Mutational analysis of an antibody Fv designed against a Photobacterium DUF3316 protein

The target was a DUF3316 domain-containing protein from Photobacterium, or possibly one domain of it. Its site consisted of a largely helical surface and adjoining loop residues. All structures and binding outcomes described here were computed, and none was measured.

Target sequence: MKKIFLATLIFLFSSSIFAQNIGNNSDRLGDKQLKTAVMQDKSAAVVAGNNIRDNLDTLNSLELSKKLNIWRNTYNSTKLKNTSMTIDELYAQNGTVSYQAIVNVRYQYTVRESNK

Starting Fv: VH: EVQLLESGGGLVQPGGSLRLSCAASGFDIRKYRMSWVRQAPGKGLEWVSSIRKYSGKIYYADSVKGRFTISRDNSKNTLYLQMNSLRAEDTAVYYCARLQEDEDLGDDAFDVWGQGTTVTVSS VL: QAVLTQPASLSASPGASASLTCTLRSGIDVDLSFMYWYQQKPGSPPQYLLRYLSDSFKQQGSGVPSRFSGSKDASANAGILLISGLQSEDEADYYCMIKQSGLYVFGGGTKLTVL

Structure prediction before any mutation:
Amino acid sequence: MKKIFLATLIFLFSSSIFAQNIGNNSDRLGDKQLKTAVMQDKSAAVVAGNNIRDNLDTLNSLELSKKLNIWRNTYNSTKLKNTSMTIDELYAQNGTVSYQAIVNVRYQYTVRESNK
Amino acid sequence: EVQLLESGGGLVQPGGSLRLSCAASGFDIRKYRMSWVRQAPGKGLEWVSSIRKYSGKIYYADSVKGRFTISRDNSKNTLYLQMNSLRAEDTAVYYCARLQEDEDLGDDAFDVWGQGTTVTVSS
Amino acid sequence: QAVLTQPASLSASPGASASLTCTLRSGIDVDLSFMYWYQQKPGSPPQYLLRYLSDSFKQQGSGVPSRFSGSKDASANAGILLISGLQSEDEADYYCMIKQSGLYVFGGGTKLTVL
């Protein structure tokens, strides 16, 4: 049960036949953190974090699944729910401070459940 | 050696349509975000539309949304702007421009510009 | 309110410096934005000059002389293009730009006259 058979077989069938011949689908919610490079100043970390968020908005469902490491999703089911961002301050022993943005990604996908 | 060459401008009546073309040479149009930027006579620059590299995600300024359509033909290395329902305020020089991106910072400078093509909407 | 505001014109003498401002609308923090600058001479397309986020994150456009530089005045919520050692060929229109959520916004432009 590692692969959702949607990707190979289901593209070739009509959606109504598809729905009738497939078991129940279950919605899943997930969270993932995406981190920027470590930056010398806070403004650069914020800009880099917002670039991650902008790039996520460009991804189709398959690309998004790959980015978020989702392997059991039904075809075209992965979507973003929201994102938020925090900034970590990183203190080195030599007294320098650097910054890293953490983009928290909330997402949803479906998986096919076998009820047999 | 990197060049952008616009064409397709002209005189058109209000409500009419035009299609602008932008032929790119010296680089692969798929690898860059491509944009249209316009400038009305005696006025400043106004961004019109962009299409992102690879995925082809499209953005429009509110002033043209629903009337203009950006597209590209990767086999011809050409960007297009289909302009419908043209209005007098669409009169401008239309520039094709390439955006340079930084993978970490999303850095979007318009680093290459065409010479522009003039669209005049007048009765 | 306009997102970016630039003075319509500015005059300066050859050899002097010109400081061109680009003020962001309230609610957009200049410190968190790359400010992009473009030069346009009559009859020509714009040319990219430089971008500035901070002293650690800035870039000069290809072939752009070092007498062009960027900075910011946080108290005025403004980006600044500094042109030192003004030459007659610096007479042009100058546009600032920012990116906002996949959209690009230009200022109205400043006409620099070198007298």
């Amino acid at each position: 049960m590692k692969k959702i058979f949607l990707a190979t077989l289901i593209f070739l069938f009509s959606s109504s036949i598809f729905a009738q011949n497939i078991g129940n689908n279950s919605d899943r919610l997930g969270d993932k953190q995406l981190k920027t490079a470590v930056m010398q100043d806070k403004s650069a970390a914020v800009v880099a974090g917002n670039n991650i968020r902008d790039n996520l908005d460009t991804l189709n469902s398959l690309e998004l699944s790959k980015k978020l490491n989702i392997w059991r999703n039904t075809y075209n089911s992965t979507k973003l729910k929201n994102t938020s961002m925090t900034i970590d301050e990183l203190y080195a022993q030599n007294g320098t401070v650097s910054y890293q943005a953490i983009v928290n990604v909330r997402y949803q996908y479906t998986v096919r459940e076998s009820n047999k | 050696e990197v060049q952008l060459l616009e064409s397709g401008g002209g005189l058109v009546q209000p409500g009419g349509s035009l299609r602008l073309s932008c032929a790119a040479s010296g680089f692969d149009i798929r690898k860059y975000r491509m944009s249209w930027v316009r400038q009305a006579p005696g006025k400043g620059l106004e961004w019109v539309s962009s299409i992102r590299k690879y995925s082809g995600k499209i953005y429009y300024a509110d002033s043209v949304k629903g009337r203009f359509t950006i597209s590209r033909d990767n086999s011809k290395n050409t960007l297009y702007l289909q302009m419908n329902s043209l209005r007098a305020e669409d009169t401008a020089v239309y520039y094709c421009a390439r955006l340079q991106e930084d993978e970490d910072l999303g850095d979007d400078a318009f680093d290459v510009w065409g010479q522009g093509t003039t669209v005049t909407v007048s009765s | 309110q306009a997102v970016l505001t630039q003075p319509a014109s500015l005059s300066a003498s050859p050899g002097a410096s010109a400081s061109l401002t680009c003020t962001l609308r309230s609610g957009i923090d200049v410190d968190l934005s790359f400010m992009y600058w473009y030069q346009q001479k009559p009859g020509s397309p714009p040319q990219y000059l430089l971008r500035y986020l901070s002293d650690s994150f800035k870039q000069q456009g290809s072939g752009v002389p070092s007498r062009f530089s960027g900075s910011k005045d946080a108290s005025a919520n403004a980006g600044i293009l500094l042109i030192s050692g003004l030459q007659s060929e610096d007479e042009a229109d100058y546009y600032c730009m920012i990116k906002q959520s996949g959209l690009y916004v230009f200022g109205g432009g400043t006409k620099l006259t070198v007298l």

Numbering is sequential along each chain. Binder residues carry the prefix VH or VL, and unprefixed residues belong to the target. In the starting model, VL L32, VL F34, VL L53, VL F57 and VH L105 covered a mostly nonpolar patch around M39, A44, V46, V47 and A48, with VL S54 hydrogen-bonded to D41. Further along the helix, the backbones of VH E103 and VH D104 bonded to N51, while VH R52 bonded to N55 and joined VH K57 against T58. Each step was made on the best design so far, termed the template.

1. A variant carrying VH R52→Y, VH L105→H, VL D31→T and VL F57→H was built from the starting design and was predicted to be a far weaker binder. It could not be placed reliably on the target. VH L105 and VL F57 had both rested on M39 and nearby nonpolar residues, which may suit the more polar histidine poorly. The arginine that bonded to N55 was also gone, whereas VL D31 had only grazed S43. No single mutation could be blamed, and none was kept.

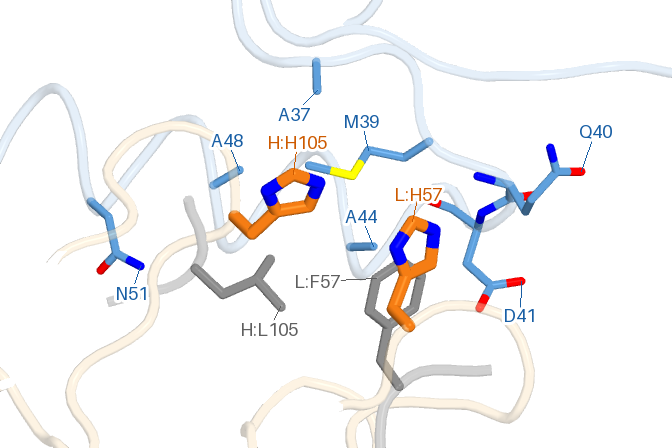
VL F57→H and VH L105→H near target M39, D41, A44 and A48, with old side chains in gray, new ones in orange and target residues in blue. Dashes in these pictures mark polar contacts in a single prediction; the text goes by what most predictions agree on, which may be fewer bonds.

2. Once VH R52→T, VH G106→L, VL L32→S and VL S56→E were made, the predicted interaction was severely undermined. No dependable bound arrangement emerged, and the template was retained. Serine offers less nonpolar surface than VL L32 had presented to S43 and V46, and threonine may have been too short to reach N55. VL S56 had lain at the edge of Q40 and D41, where glutamate could meet charge repulsion, and VH G106 had brushed N51. These possible costs could not be separated.

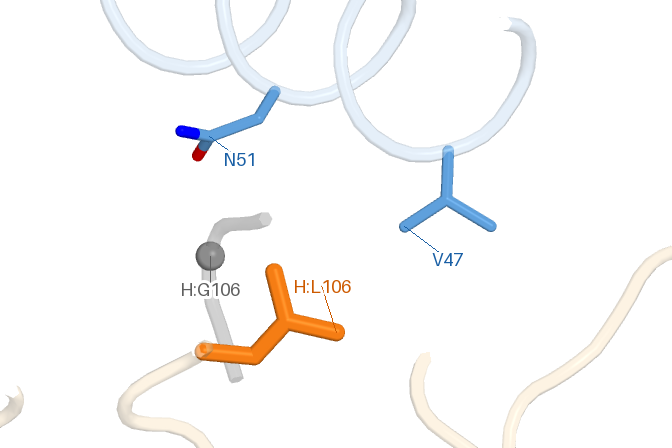
VH G106→L beside target V47 and N51, with the variant superimposed on the template's pose.

3. Modeling suggested that, upon VH G106→S alone, the binder lost much of its affinity. This CDR-H3 glycine had made only marginal contact with N51, yet the serine variant had no well-defined binding mode and was discarded. So slight a contact did not explain the loss. Glycine permits backbone conformations and close approaches that other residues disfavor, and the loop may have needed this freedom to position the adjacent VH L105.

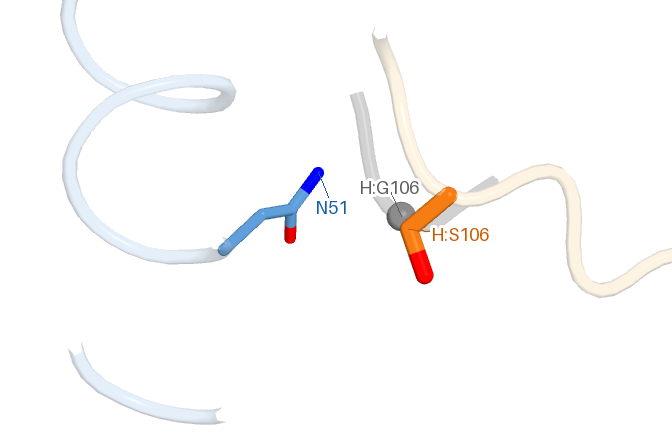
VH G106→S beside target N51.

4. VL F57→Y was predicted to stabilize the complex greatly. The CDR-L2 phenylalanine had lain against M39, D41 and A44. Tyrosine kept those contacts, extended them to Q40 and formed a hydrogen bond with the Q40 backbone, while neighboring VL S56 also settled against Q40. The added hydroxyl probably anchored the ring to the target loop without sacrificing nonpolar packing. This variant became the template.

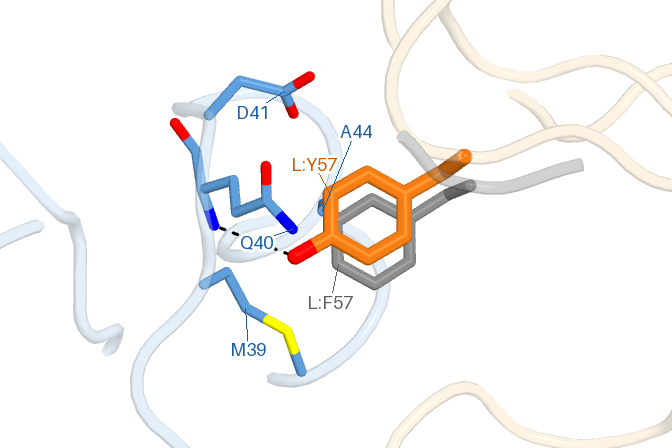
VL F57→Y with target M39, Q40, D41 and A44.

5. The variant combining VH Y59→N, VL F34→Y, VL L53→I and VL Y57→L fell far short of the template in predicted binding. Its position on the target was uncertain, and it was dropped. Leucine lacks the ring and hydroxyl that VL Y57 had presented to the Q40 loop. A β-branched isoleucine might also fit less well where VL L53 had met S43, A44 and V47. The other mutations added a hydroxyl near nonpolar V47 and replaced a ring that had skimmed T58. Their individual effects were unresolved.

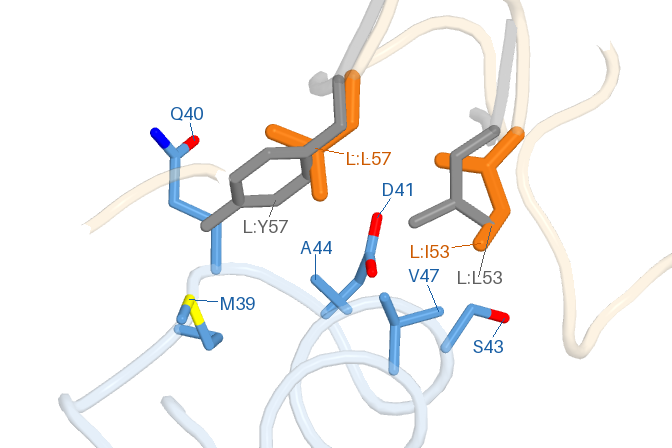
VL Y57→L and VL L53→I near target M39, Q40, A44 and V47, with the variant superimposed on the template's pose.

6. Built from the same template, the variant with VH K57→Q, VH D104→I, VL D31→T and VL Y57→N was computed to be much the weaker binder. VL N57 hydrogen-bonded to D41 but lost the tyrosine's packing and its bond to the Q40 backbone, and VL S56 no longer rested on Q40. The template's backbone bond from VL D31 to S43 dwindled to a light touch. VH Q57 stayed against T58 and added a bond to its backbone, while VH position 104 made only glancing contacts before and after. The new hydrogen bonds apparently could not offset the VL losses, and the mutations were not kept.

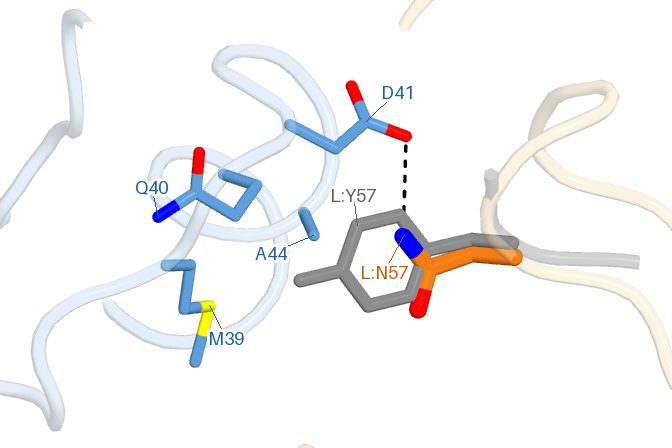
VL Y57→N with target M39, Q40, D41 and A44.

7. Once VH G106→Y was made, the modeled interaction was weakened, and the template stood. The tyrosine found no stable partner on the target. N51 lost its hydrogen bond to the VH E103 backbone and gained one to that of VH L105, suggesting a shift in CDR-H3. Because tyrosine cost less than the much smaller serine, bulk alone was an unlikely explanation. A conformational preference for glycine was consistent with both results.

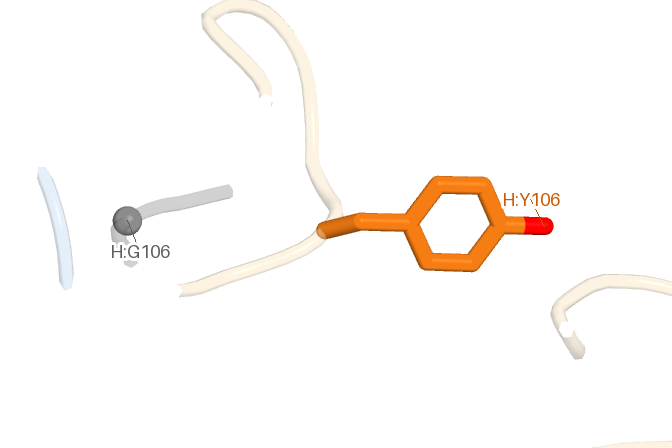
VH G106→Y, with the template superimposed on the variant's pose and no target residue near enough to be drawn.

8. Modeling indicated that, upon VL F34→I, the binder approximately retained its affinity. Isoleucine lay against V47 just as phenylalanine had, suggesting that this CDR-L1 position supplied hydrophobic contact without needing an aromatic ring. The template kept phenylalanine.

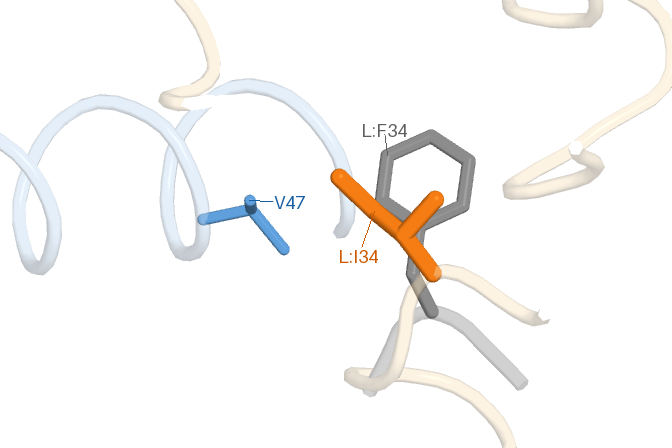
VL F34→I beside target V47.

9. Together, VH D104→W, VL L53→E, VL Y57→K and VL S101→R were predicted to destabilize the complex severely. The variant could not be confidently positioned and was set aside. VL L53 and VL Y57 had covered the surface around M39, A44 and V47, where burying charged groups would probably carry a large desolvation cost. VH D104 and VL S101 had touched the target only lightly, the latter at D54, but their bulky replacements may also have contributed.

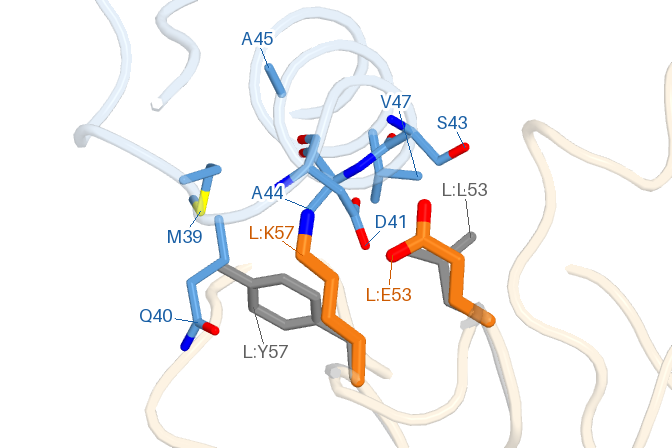
VL Y57→K and VL L53→E near target M39, D41, A44 and V47, with the variant superimposed on the template's pose.

10. Predicted binding of the VH D108→Y variant paralleled that of the template. Neither aspartate nor tyrosine made a persistent target contact from this CDR-H3 position, which probably explained why exchanging a charge for a ring mattered so little. The mutation was not carried forward.

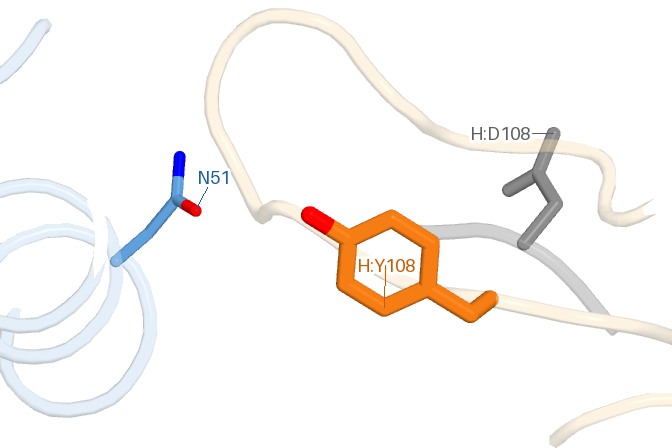
VH D108→Y with target N51.

11. The VH G56→F variant was built from the template and was predicted to be neither appreciably stronger nor weaker. The CDR-H2 glycine had no consistent target contact, and phenylalanine only just reached E63. The ring appeared to be accommodated without burying enough surface to help, and the template was unchanged.

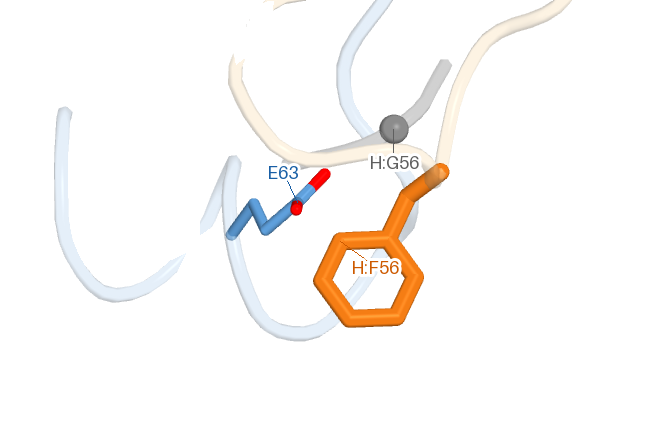
VH G56→F near target E63, with the template superimposed on the variant's pose.

12. Once VL S101→G was made, the computed interaction was essentially preserved. Serine and glycine both grazed D54, so the hydroxyl at this CDR-L3 position seemed to contribute little. The template was retained.

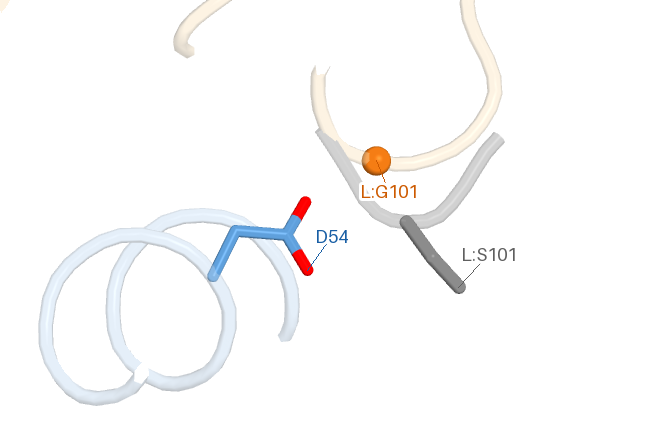
VL S101→G beside target D54.

13. Modeling suggested that, upon VH Y54→N, VH G56→F, VL S101→G and VL G102→N, the binder gained affinity. Where VL G102 had merely brushed D54, asparagine pressed against it and hydrogen-bonded to its backbone. VH F56 now rested on N60, VH N54 made a faint new contact with E63, and VL G101 remained at the margin of D54. Unmutated VH S55 and VH Y59 acquired bonds to the backbones of T58 and D57, respectively. Since VH G56→F and VL S101→G had each been neutral alone, the gain presumably came from one or both asparagines or from the combination. All four mutations entered the template.

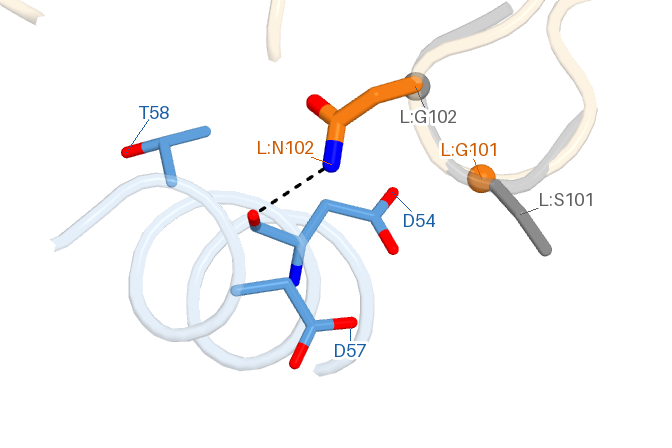
VL G102→N and VL S101→G with target D54, D57 and T58.

14. VH R52→L left the predicted stability of the complex about unchanged. Leucine stayed against T58 but could not hydrogen-bond to N55. VH Y59 also lost its contacts with D57 and T58, and the VH D104 backbone lost the bond it made to N51 in this template. The contacts did not explain why these losses were tolerated, although the result suggested that the N55 bond was dispensable here. Arginine was retained.

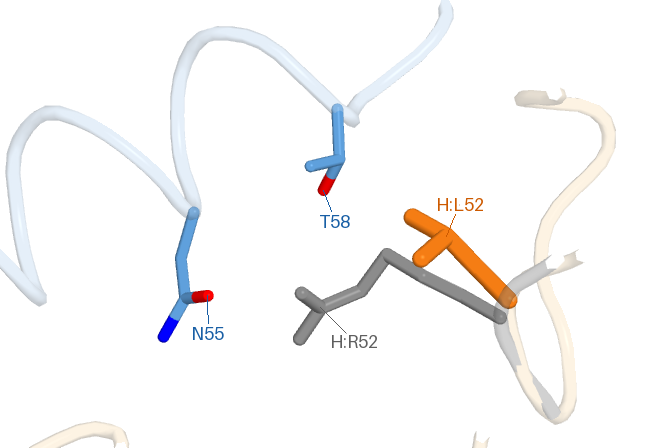
VH R52→L with target N55 and T58.

The best design overall came from step 13 and differed from the start by VH Y54→N, VH G56→F, VL F57→Y, VL S101→G and VL G102→N. It was predicted to bind far better than the starting Fv, with moderate confidence in the modeled interface.

Final Fv: VH: EVQLLESGGGLVQPGGSLRLSCAASGFDIRKYRMSWVRQAPGKGLEWVSSIRKNSFKIYYADSVKGRFTISRDNSKNTLYLQMNSLRAEDTAVYYCARLQEDEDLGDDAFDVWGQGTTVTVSS VL: QAVLTQPASLSASPGASASLTCTLRSGIDVDLSFMYWYQQKPGSPPQYLLRYLSDSYKQQGSGVPSRFSGSKDASANAGILLISGLQSEDEADYYCMIKQGNLYVFGGGTKLTVL

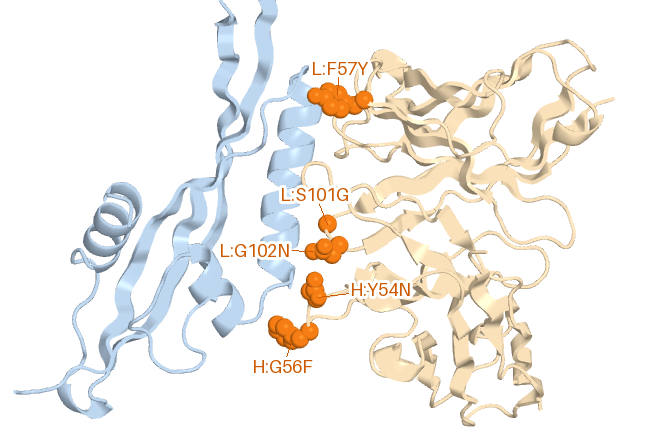
The final complex, with the target in pale blue, the binder in pale orange and side chains that differ from the start as orange spheres.

Overall, the predictions favored nonpolar coverage of the patch from M39 to A48, bordered by hydrogen bonds. The clearest preference was for tyrosine at VL 57, which combined ring packing with a bond to the Q40 backbone. Leucines at VL 32, VL 53 and VH 105 covered much of the remaining patch, although none was tested alone, and VL 34 accepted phenylalanine or isoleucine. Glycine was preferred at VH 106, near the backbone bonds to N51. From D54 to N60, the favored combination included VL N102 and VH F56, with VH S55 and VH Y59 bonding to the target backbone and either arginine or leucine at VH 52 against T58. The predictions disfavored replacing VH G106, as well as combinations that removed the VL Y57 ring or put polar or charged side chains on the nonpolar patch.